# Side-chain preferences of a nanobody against a bacterial thioredoxin domain

The target was a bacterial thioredoxin domain-containing protein, possibly represented here by a single domain.

Target sequence: MGGRPERKRDSTSGASAVRAFERLTEGDFHHRIARTAGIAVVLFTAPHCGACRRWRQLLPSVLDETVDALYEVDVSEATGVARYFEIFHLPTIYLYRDGRFHAELQCPPQAALIRAATRALLDAPAQDEPG

The site comprised loop residues, notably His48, Val75 and Glu86 through Leu90, alongside helical residues including Gly50, Ala51 and Ala82. The binder was a 123-residue nanobody, numbered sequentially rather than by an antibody scheme.

Starting sequence: EVQLVESGGGLVKPGGSLRLSCAASGRTVISDNMAWFRQAPGKEREFVSAISFYGLTRYADSVKGRFTISRDNAKNSLYLQMNSLRAEDTAVYYCAADDDGSGSMSTEDNFYWGQGTLVTVSS

Folding the sequences together gives this model.
Amino acid sequence: MGGRPERKRDSTSGASAVRAFERLTEGDFHHRIARTAGIAVVLFTAPHCGACRRWRQLLPSVLDETVDALYEVDVSEATGVARYFEIFHLPTIYLYRDGRFHAELQCPPQAALIRAATRALLDAPAQDEPG
Amino acid sequence: EVQLVESGGGLVKPGGSLRLSCAASGRTVISDNMAWFRQAPGKEREFVSAISFYGLTRYADSVKGRFTISRDNAKNSLYLQMNSLRAEDTAVYYCAADDDGSGSMSTEDNFYWGQGTLVTVSS
């Protein structure tokens, strides 16, 4: 049998199955991303970023059925990662597929737009990695 | 609300150096991305350099290797060290602040702007 828990079967309690952000640090970012199978979303944030709160609240539920992992990177702490990608605006949101950079997600923070933009990006060829 | 005041402009011979300053007041800009732009007579305003709140720098190709952007958060200030100046660097230089770090670092909206300081590079 698969050794890890799956989502709960009870559709009425989907909130308990909603994926939480896992924080990545400068020391583990590249290693952890490279080992993540499936679709991962990386949300780059900072404590002072007001817009980041709305994205942090929306992404888990909106992309629950689409993504296999959600990561958050605080650019004020993981400055080496931020420099690697040349992060200048927050939030910055990347999609990874099977450990490889796939695309940057840019859209208004609205559930329908996030779903549509994410699907369109995943159906398209991978973009060049920023930086 | 933030107010930005540039200083340090002036007349300098080709090959010379100037250091521009931009003092911010009204609030701290420690969490802002900051930038320098310039506008030469008869031309559109153009990007010169930017520095993120965590210290990442970018430069227009025309100034790379000659100009250095820096910030001093304790003094709430932004600087531009301009070396090896050329006649084509003659312009009014503007300081800009992106007030919450969430905007684009391009020439886009959401910037607060200073009034500018004139740099003239002439023999």
């Amino acid at each position: 049998m698969g050794g890890r828990p799956e989502r709960k079967r009870d559709s009425t309690s989907g909130a308990s199955a909603v994926r939480a952000f896992e924080r990545l640090t400068e020391g583990d970012f590249h290693h952890r991303i490279a080992r993540t199978a499936g679709i991962a979303v990386v949300l780059f944030t900072a404590p002072h970023c007001g817009a980041c709160r709305r994205w942090r609240q929306l992404l888990p539920s909106v992309l629950d059925e689409t993504v296999d992992a959600l990561y958050e990177v605080d650019v004020s702490e993981a400055t080496g990662v931020a420099r690697y990608f040349e992060i200048f605006h927050l939030p910055t949101i990347y999609l990874y597929r099977d450990g490889r950079f796939h695309a940057e997600l840019q859209c208004p923070p609205q559930a329908a737009l996030i779903r549509a933009a994410t699907r369109a990006l995943l159906d398209a060829p991978a973009q060049d990695e920023p930086g | 609300e933030v107010q930005l005041v540039e200083s340090g402009g002036g007349l300098v011979k080709p090959g010379g150096s100037l250091r521009l300053s931009c003092a911010a007041s009204g609030r701290t800009v420690i969490s802002d991305n900051m930038a320098w732009f310039r506008q030469a007579p008869g031309k559109e305003r153009e990007f010169v350099s930017a520095i993120s709140f965590y210290g990442l720098t970018r430069y227009a190709d025309s100034v790379k290797g000659r100009f250095t952007i820096s910030r001093d958060n304790a003094k709430n200030s932004l600087y531009l060290q301009m070396n090896s100046l050329r006649a084509e660097d003659t312009a009014v230089y503007y300081c800009a602040a992106d007030d919450d770090g969430s905007g684009s670092m391009s020439t886009e909206d959401n910037f607060y702007w200073g009034q500018g300081t004139l740099v003239t590079v002439s023999s």

All structures and binding effects described here were computed predictions, not measurements. Each step edited the best design so far, and edits were carried forward only where stated.

## Step 1. Position 54

Binder tyrosine 54, in CDR2, was changed to leucine. The tyrosine had rested against target Val75 and Ala82 and hydrogen-bonded to the backbone of Ala82 and Ile87. The variant lost a great deal of predicted affinity. It could not be placed reliably, perhaps because leucine lacks both the ring and the hydroxyl.

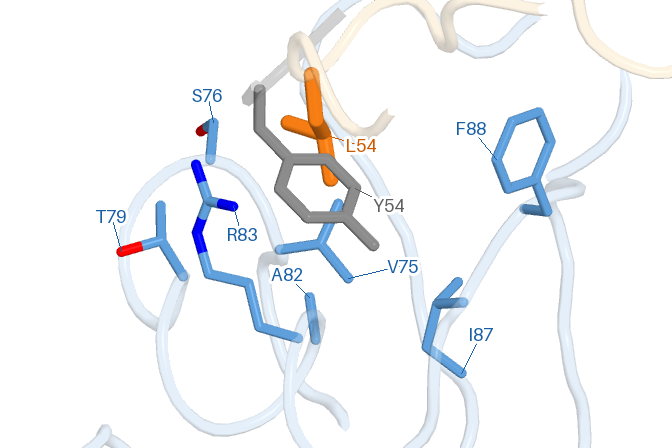
Tyrosine 54 (gray) to leucine (orange), with target residues in blue, including Val75, Ala82 and Ile87. Only one of the repeated predictions is pictured each time, with dashes for its possible hydrogen bonds; a bond that most other predictions lack is treated as absent in the text.

## Step 2. Position 105

In CDR3, methionine 105, which lay against target Phe88, was changed to phenylalanine. The model suggested lower affinity than before. The new ring still met Phe88, but binder Phe53 lost target Leu90 and binder Tyr54 lost target Val75, suggesting that the ring's rigid bulk disturbed CDR2's fit.

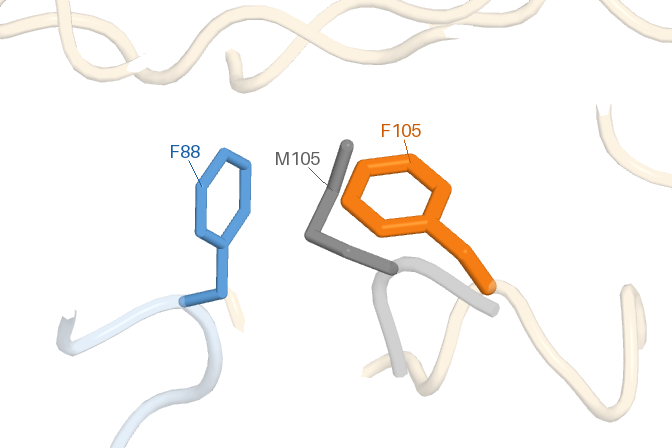
Methionine 105 to phenylalanine, beside target Phe88.

## Step 3. Position 52

CDR2 serine 52, another neighbour of target Phe88, was changed to valine. The binder became a far looser predicted partner. No dependable binding geometry emerged, so contacts could not explain the loss.

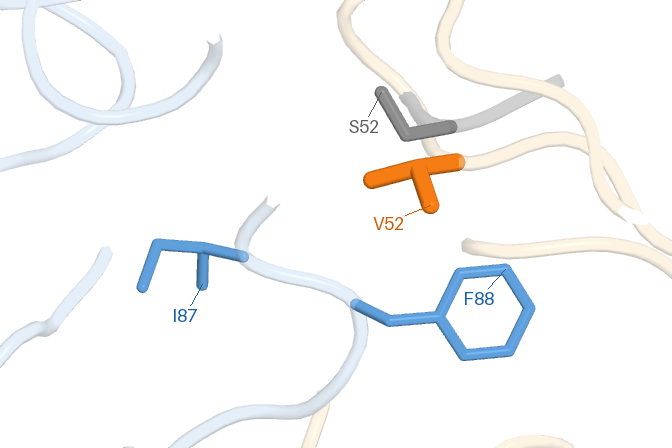
Serine 52 to valine, with target Ile87 and Phe88.

## Step 4. Positions 52, 56 and 107

Serine 52 to valine was combined with leucine 56 to asparagine and threonine 107 to valine. Ser52 had touched target Phe88, Leu56 had touched Glu86 and Phe88, and Thr107 had lacked a stable partner. Predicted affinity rose, and all three edits were carried forward.

Val52 lay against Phe88, while the Asn56 amide hydrogen-bonded to the target backbone at Ala82 and Ile87. Those bonds may have anchored CDR2 so that valine became tolerable, although the asparagine was not tested alone.

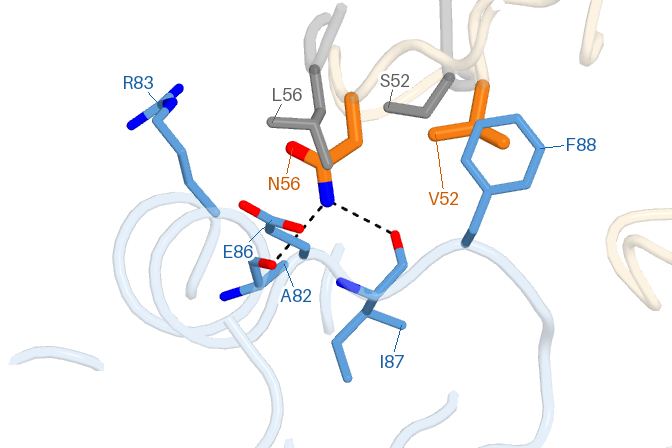
Leucine 56 to asparagine and serine 52 to valine, near target Ala82, Ile87 and Phe88.

## Step 5. Position 28

CDR1 threonine 28, which made no lasting target contact, was changed to serine. This variant roughly matched the best design so far in predicted binding and was not kept. Serine also stayed clear of the target, which probably explained the indifference.

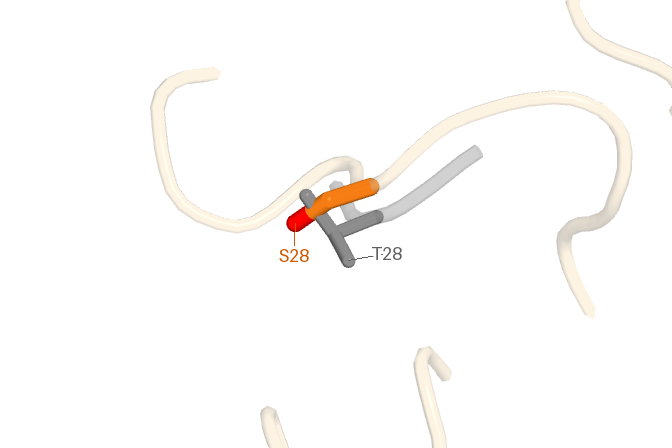
Threonine 28 to serine, with no target residue nearby.

## Step 6. Positions 52, 53 and 102

The edits were valine 52 to leucine, phenylalanine 53 to histidine and serine 102 to tryptophan. On the target, Val52 had met Phe88; Phe53 had covered Ala46, His48 and Leu90; and Ser102 had grazed Cys49, Ala51 and Leu90. The variant was computed to bind far less favorably. Its position was uncertain, and either crowding or a more polar ring at 53 could have been responsible.

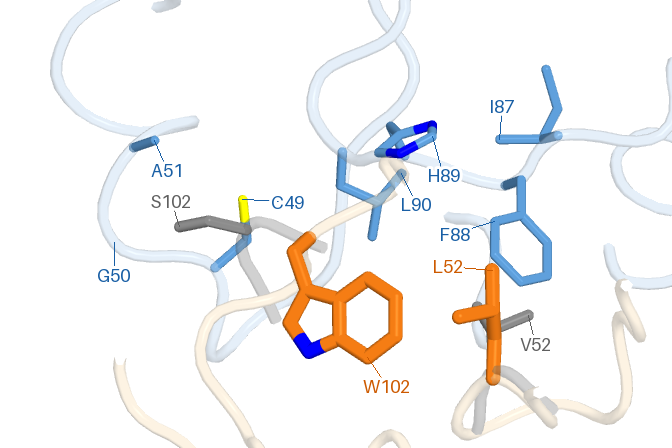
Serine 102 to tryptophan and valine 52 to leucine, overlaid on the earlier pose near target Cys49, Ala51 and Phe88.

## Step 7. Positions 52, 103 and 106

Valine 52 was changed to alanine, glycine 103 to serine and serine 106 to lysine. Val52 had contacted target Phe88, Gly103 had skimmed Phe88 through Leu90, and Ser106 had held no steady contact. The variant lost predicted affinity.

Ala52 still met Phe88 and Lys106 brushed target His89, but the binder shifted, losing hydrogen bonds to target His48 and Ile87. That shift plausibly caused the loss but could not be assigned to one edit.

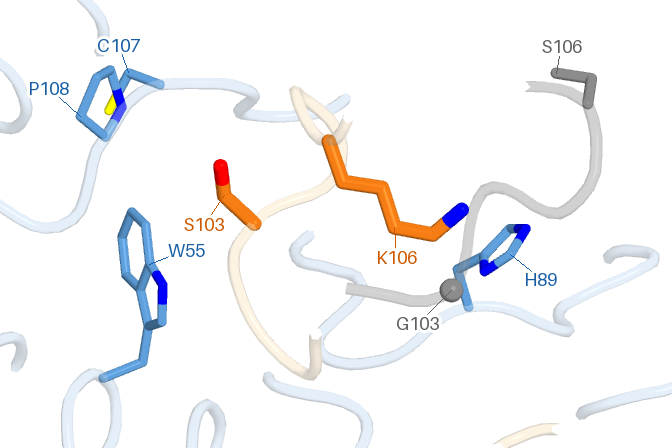
Glycine 103 to serine and serine 106 to lysine near target His89, with the earlier binder overlaid on the new pose.

## Step 8. Positions 31, 53 and 101

The edits were serine 31 to arginine, phenylalanine 53 to asparagine and glycine 101 to lysine. All three had adjoined target His48: Ser31 through a backbone hydrogen bond, Phe53 by packing and Gly101 only lightly. The model suggested far lower affinity. No reliable complex could be modelled, possibly because a hydrophobic ring was removed while long, charged side chains crowded His48.

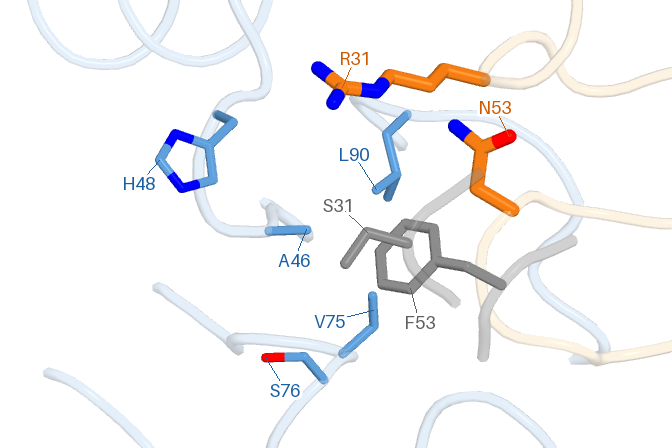
Phenylalanine 53 to asparagine and serine 31 to arginine, near target Ala46, His48 and Leu90.

## Step 9. Position 105

Methionine 105, now only grazing target Phe88, was again changed to phenylalanine. The binder was predicted to become a looser partner. The ring did settle against Phe88, so the contacts left this decline unexplained.

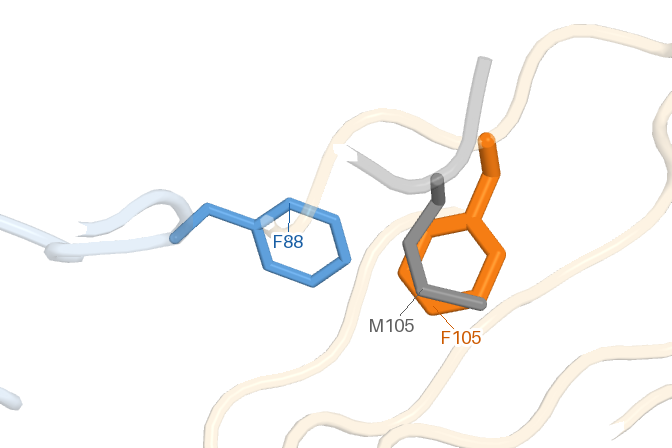
Methionine 105 to phenylalanine, with target Phe88.

## Step 10. Position 102

CDR3 serine 102, in light contact with target Cys49, Ala51 and Leu90, was changed to valine. Computed affinity fell steeply. Valine pressed against Cys49 and Leu90, but target His48 lost its hydrogen bond with binder Ser31 and its packing with Phe53. The branched side chain may have levered these apart.

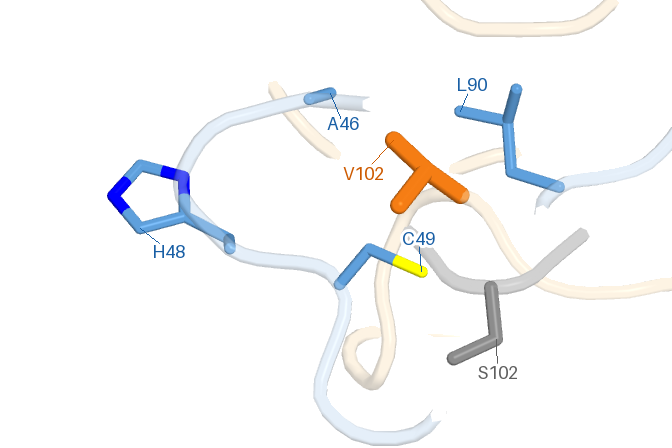
Serine 102 to valine near target His48, Cys49 and Leu90, with the earlier binder overlaid on the new pose.

## Step 11. Position 103

Glycine 103, which skimmed target Phe88, His89 and Leu90, was changed to serine alone. This variant outperformed the best design so far in predicted binding and replaced it.

Ser103 made no stable contact, and Tyr54 lost its bond to target Ile87, but binder Asp100 and Gly101 gained hydrogen bonds to the target backbone at Gly50 and His48, respectively. Replacing flexible glycine may have steadied CDR3, a benefit perhaps masked by the accompanying edits in step 7.

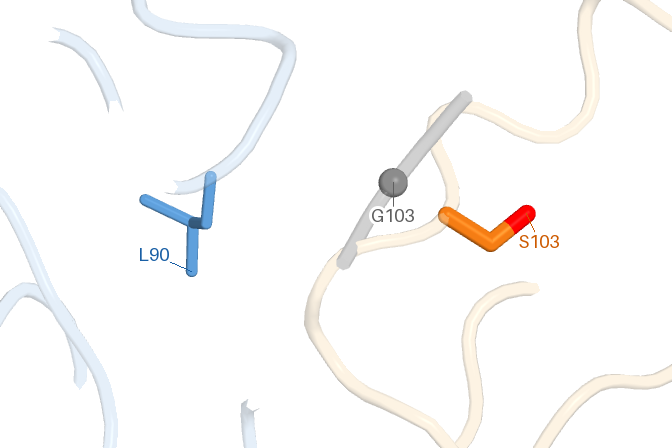
Glycine 103 to serine, near target Leu90.

## Step 12. Positions 108 and 110

Glutamate 108 was changed to glycine and asparagine 110 to leucine. Neither CDR3 residue had engaged the target consistently. The variant was predicted to bind more favorably than the best design so far, and both edits were kept.

Neither replacement engaged the target steadily either, but Tyr54 regained its bond to target Ile87 and Ser102 settled against target Ala51. The pair probably acted indirectly, through loop shape.

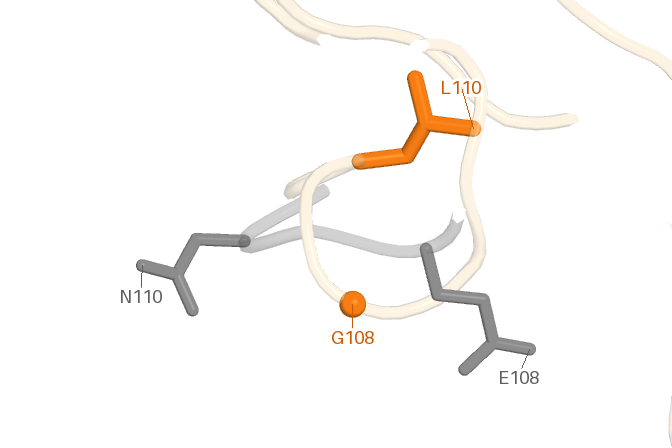
Glutamate 108 to glycine and asparagine 110 to leucine, with no target residue nearby.

## Step 13. Positions 99 and 105

Aspartate 99 to glutamine was paired with methionine 105 to phenylalanine. Asp99 had brushed target His48, and Met105 had rested on Phe88. The variant lost much of its predicted affinity. Phe105 kept that contact, but Gln99 found no stable partner, and the bonds from Asp100 and Ser102 to target Gly50 and Ala51 disappeared, suggesting a displaced CDR3.

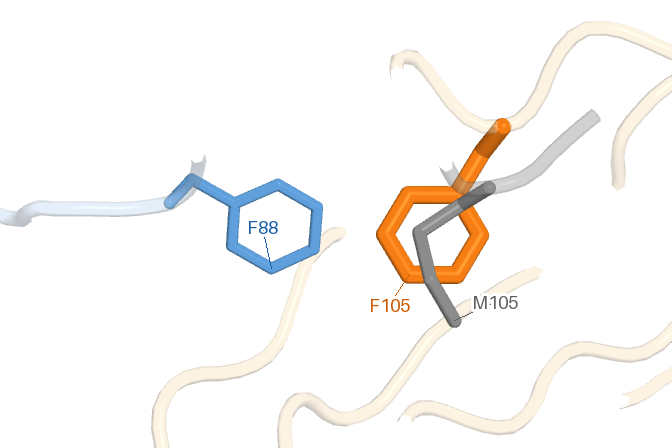
Methionine 105 to phenylalanine, next to target Phe88.

## Step 14. Positions 56 and 105

Asparagine 56 to leucine accompanied methionine 105 to phenylalanine. Asn56 had bonded to the backbone of target Ala82 and Ile87, and Met105 had contacted Phe88. The model suggested much lower affinity.

Leu56 lay against target Glu86 through Phe88, and Phe105 against Phe88, while Phe53 and Tyr54 both lost target Leu90. Nonpolar contact probably could not replace the amide's bonds, though Phe105 may have shared responsibility.

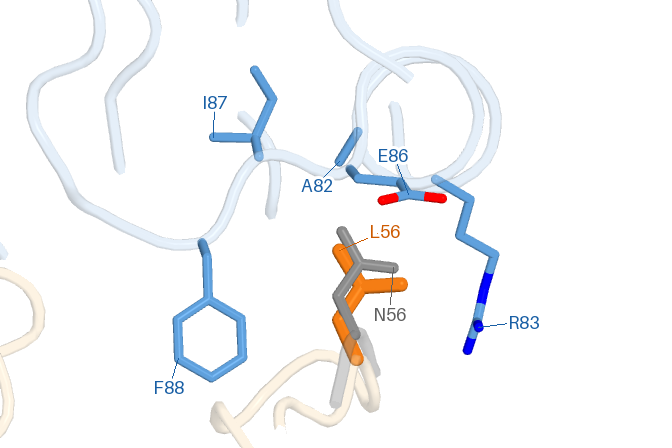
Asparagine 56 to leucine, near target Ala82, Glu86, Ile87 and Phe88.

## Step 15. Positions 54 and 102

Tyrosine 54 was changed to isoleucine and serine 102 to tyrosine. Tyr54 had nestled among target Val75, Ala82, Ile87 and Leu90, bonding to the Ile87 backbone, while Ser102 had bonded to that of Ala51. The predicted result was a far looser partner. No trustworthy placement emerged; losing the ring at 54 and adding bulk at 102 may both have contributed.

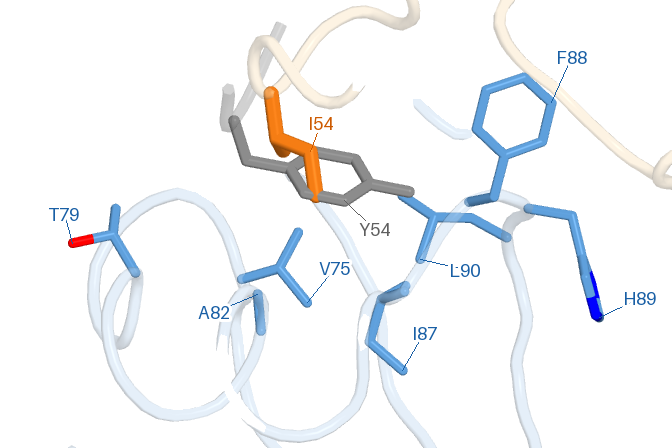
Tyrosine 54 to isoleucine, among target Val75, Ala82, Ile87 and Leu90.

## The resulting design and the target's preferences

The best design overall came from step 12 and was predicted to bind far better than the start, with a confidently modelled interface. It carried Val52, Asn56, Ser103, Val107, Gly108 and Leu110.

Final sequence: EVQLVESGGGLVKPGGSLRLSCAASGRTVISDNMAWFRQAPGKEREFVSAIVFYGNTRYADSVKGRFTISRDNAKNSLYLQMNSLRAEDTAVYYCAADDDGSSSMSVGDLFYWGQGTLVTVSS

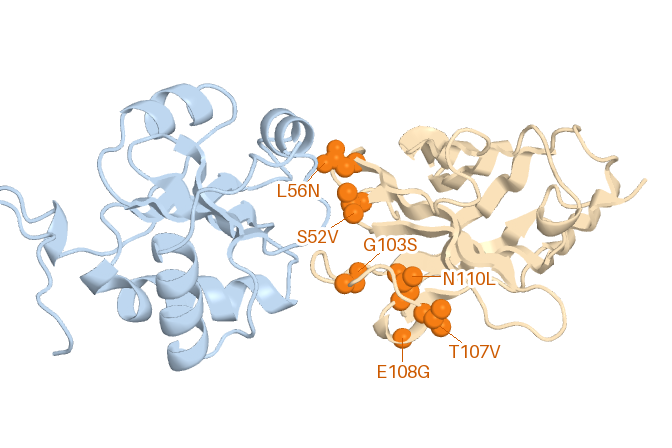
The final complex, with the target pale blue, the binder pale orange and side chains differing from the start as orange spheres.

The predictions favored two aromatic residues in CDR2: Phe53 against target Ala46, His48 and Leu90, and Tyr54 among Val75, Ala82 and Ile87. Target Phe88 was surrounded by binder Ala50, Val52, Arg58 and a flexible Met105, although valine was favored only alongside Asn56 and Val107. Hydrogen bonds to the target backbone came from polar Asn56, Asp100 and Ser102 and from the main chain of Gly101, while Ser31 held target His48 and Ser103 apparently helped indirectly.

The predictions disfavored aliphatic residues at 54, phenylalanine at 105 and the larger residues tried at 102. Polar replacements at 53 also fared poorly, though only combinations were tested. Overall, the predictions favored preserving the aromatic pair and satisfying the target's backbone over adding hydrophobic bulk at the interface.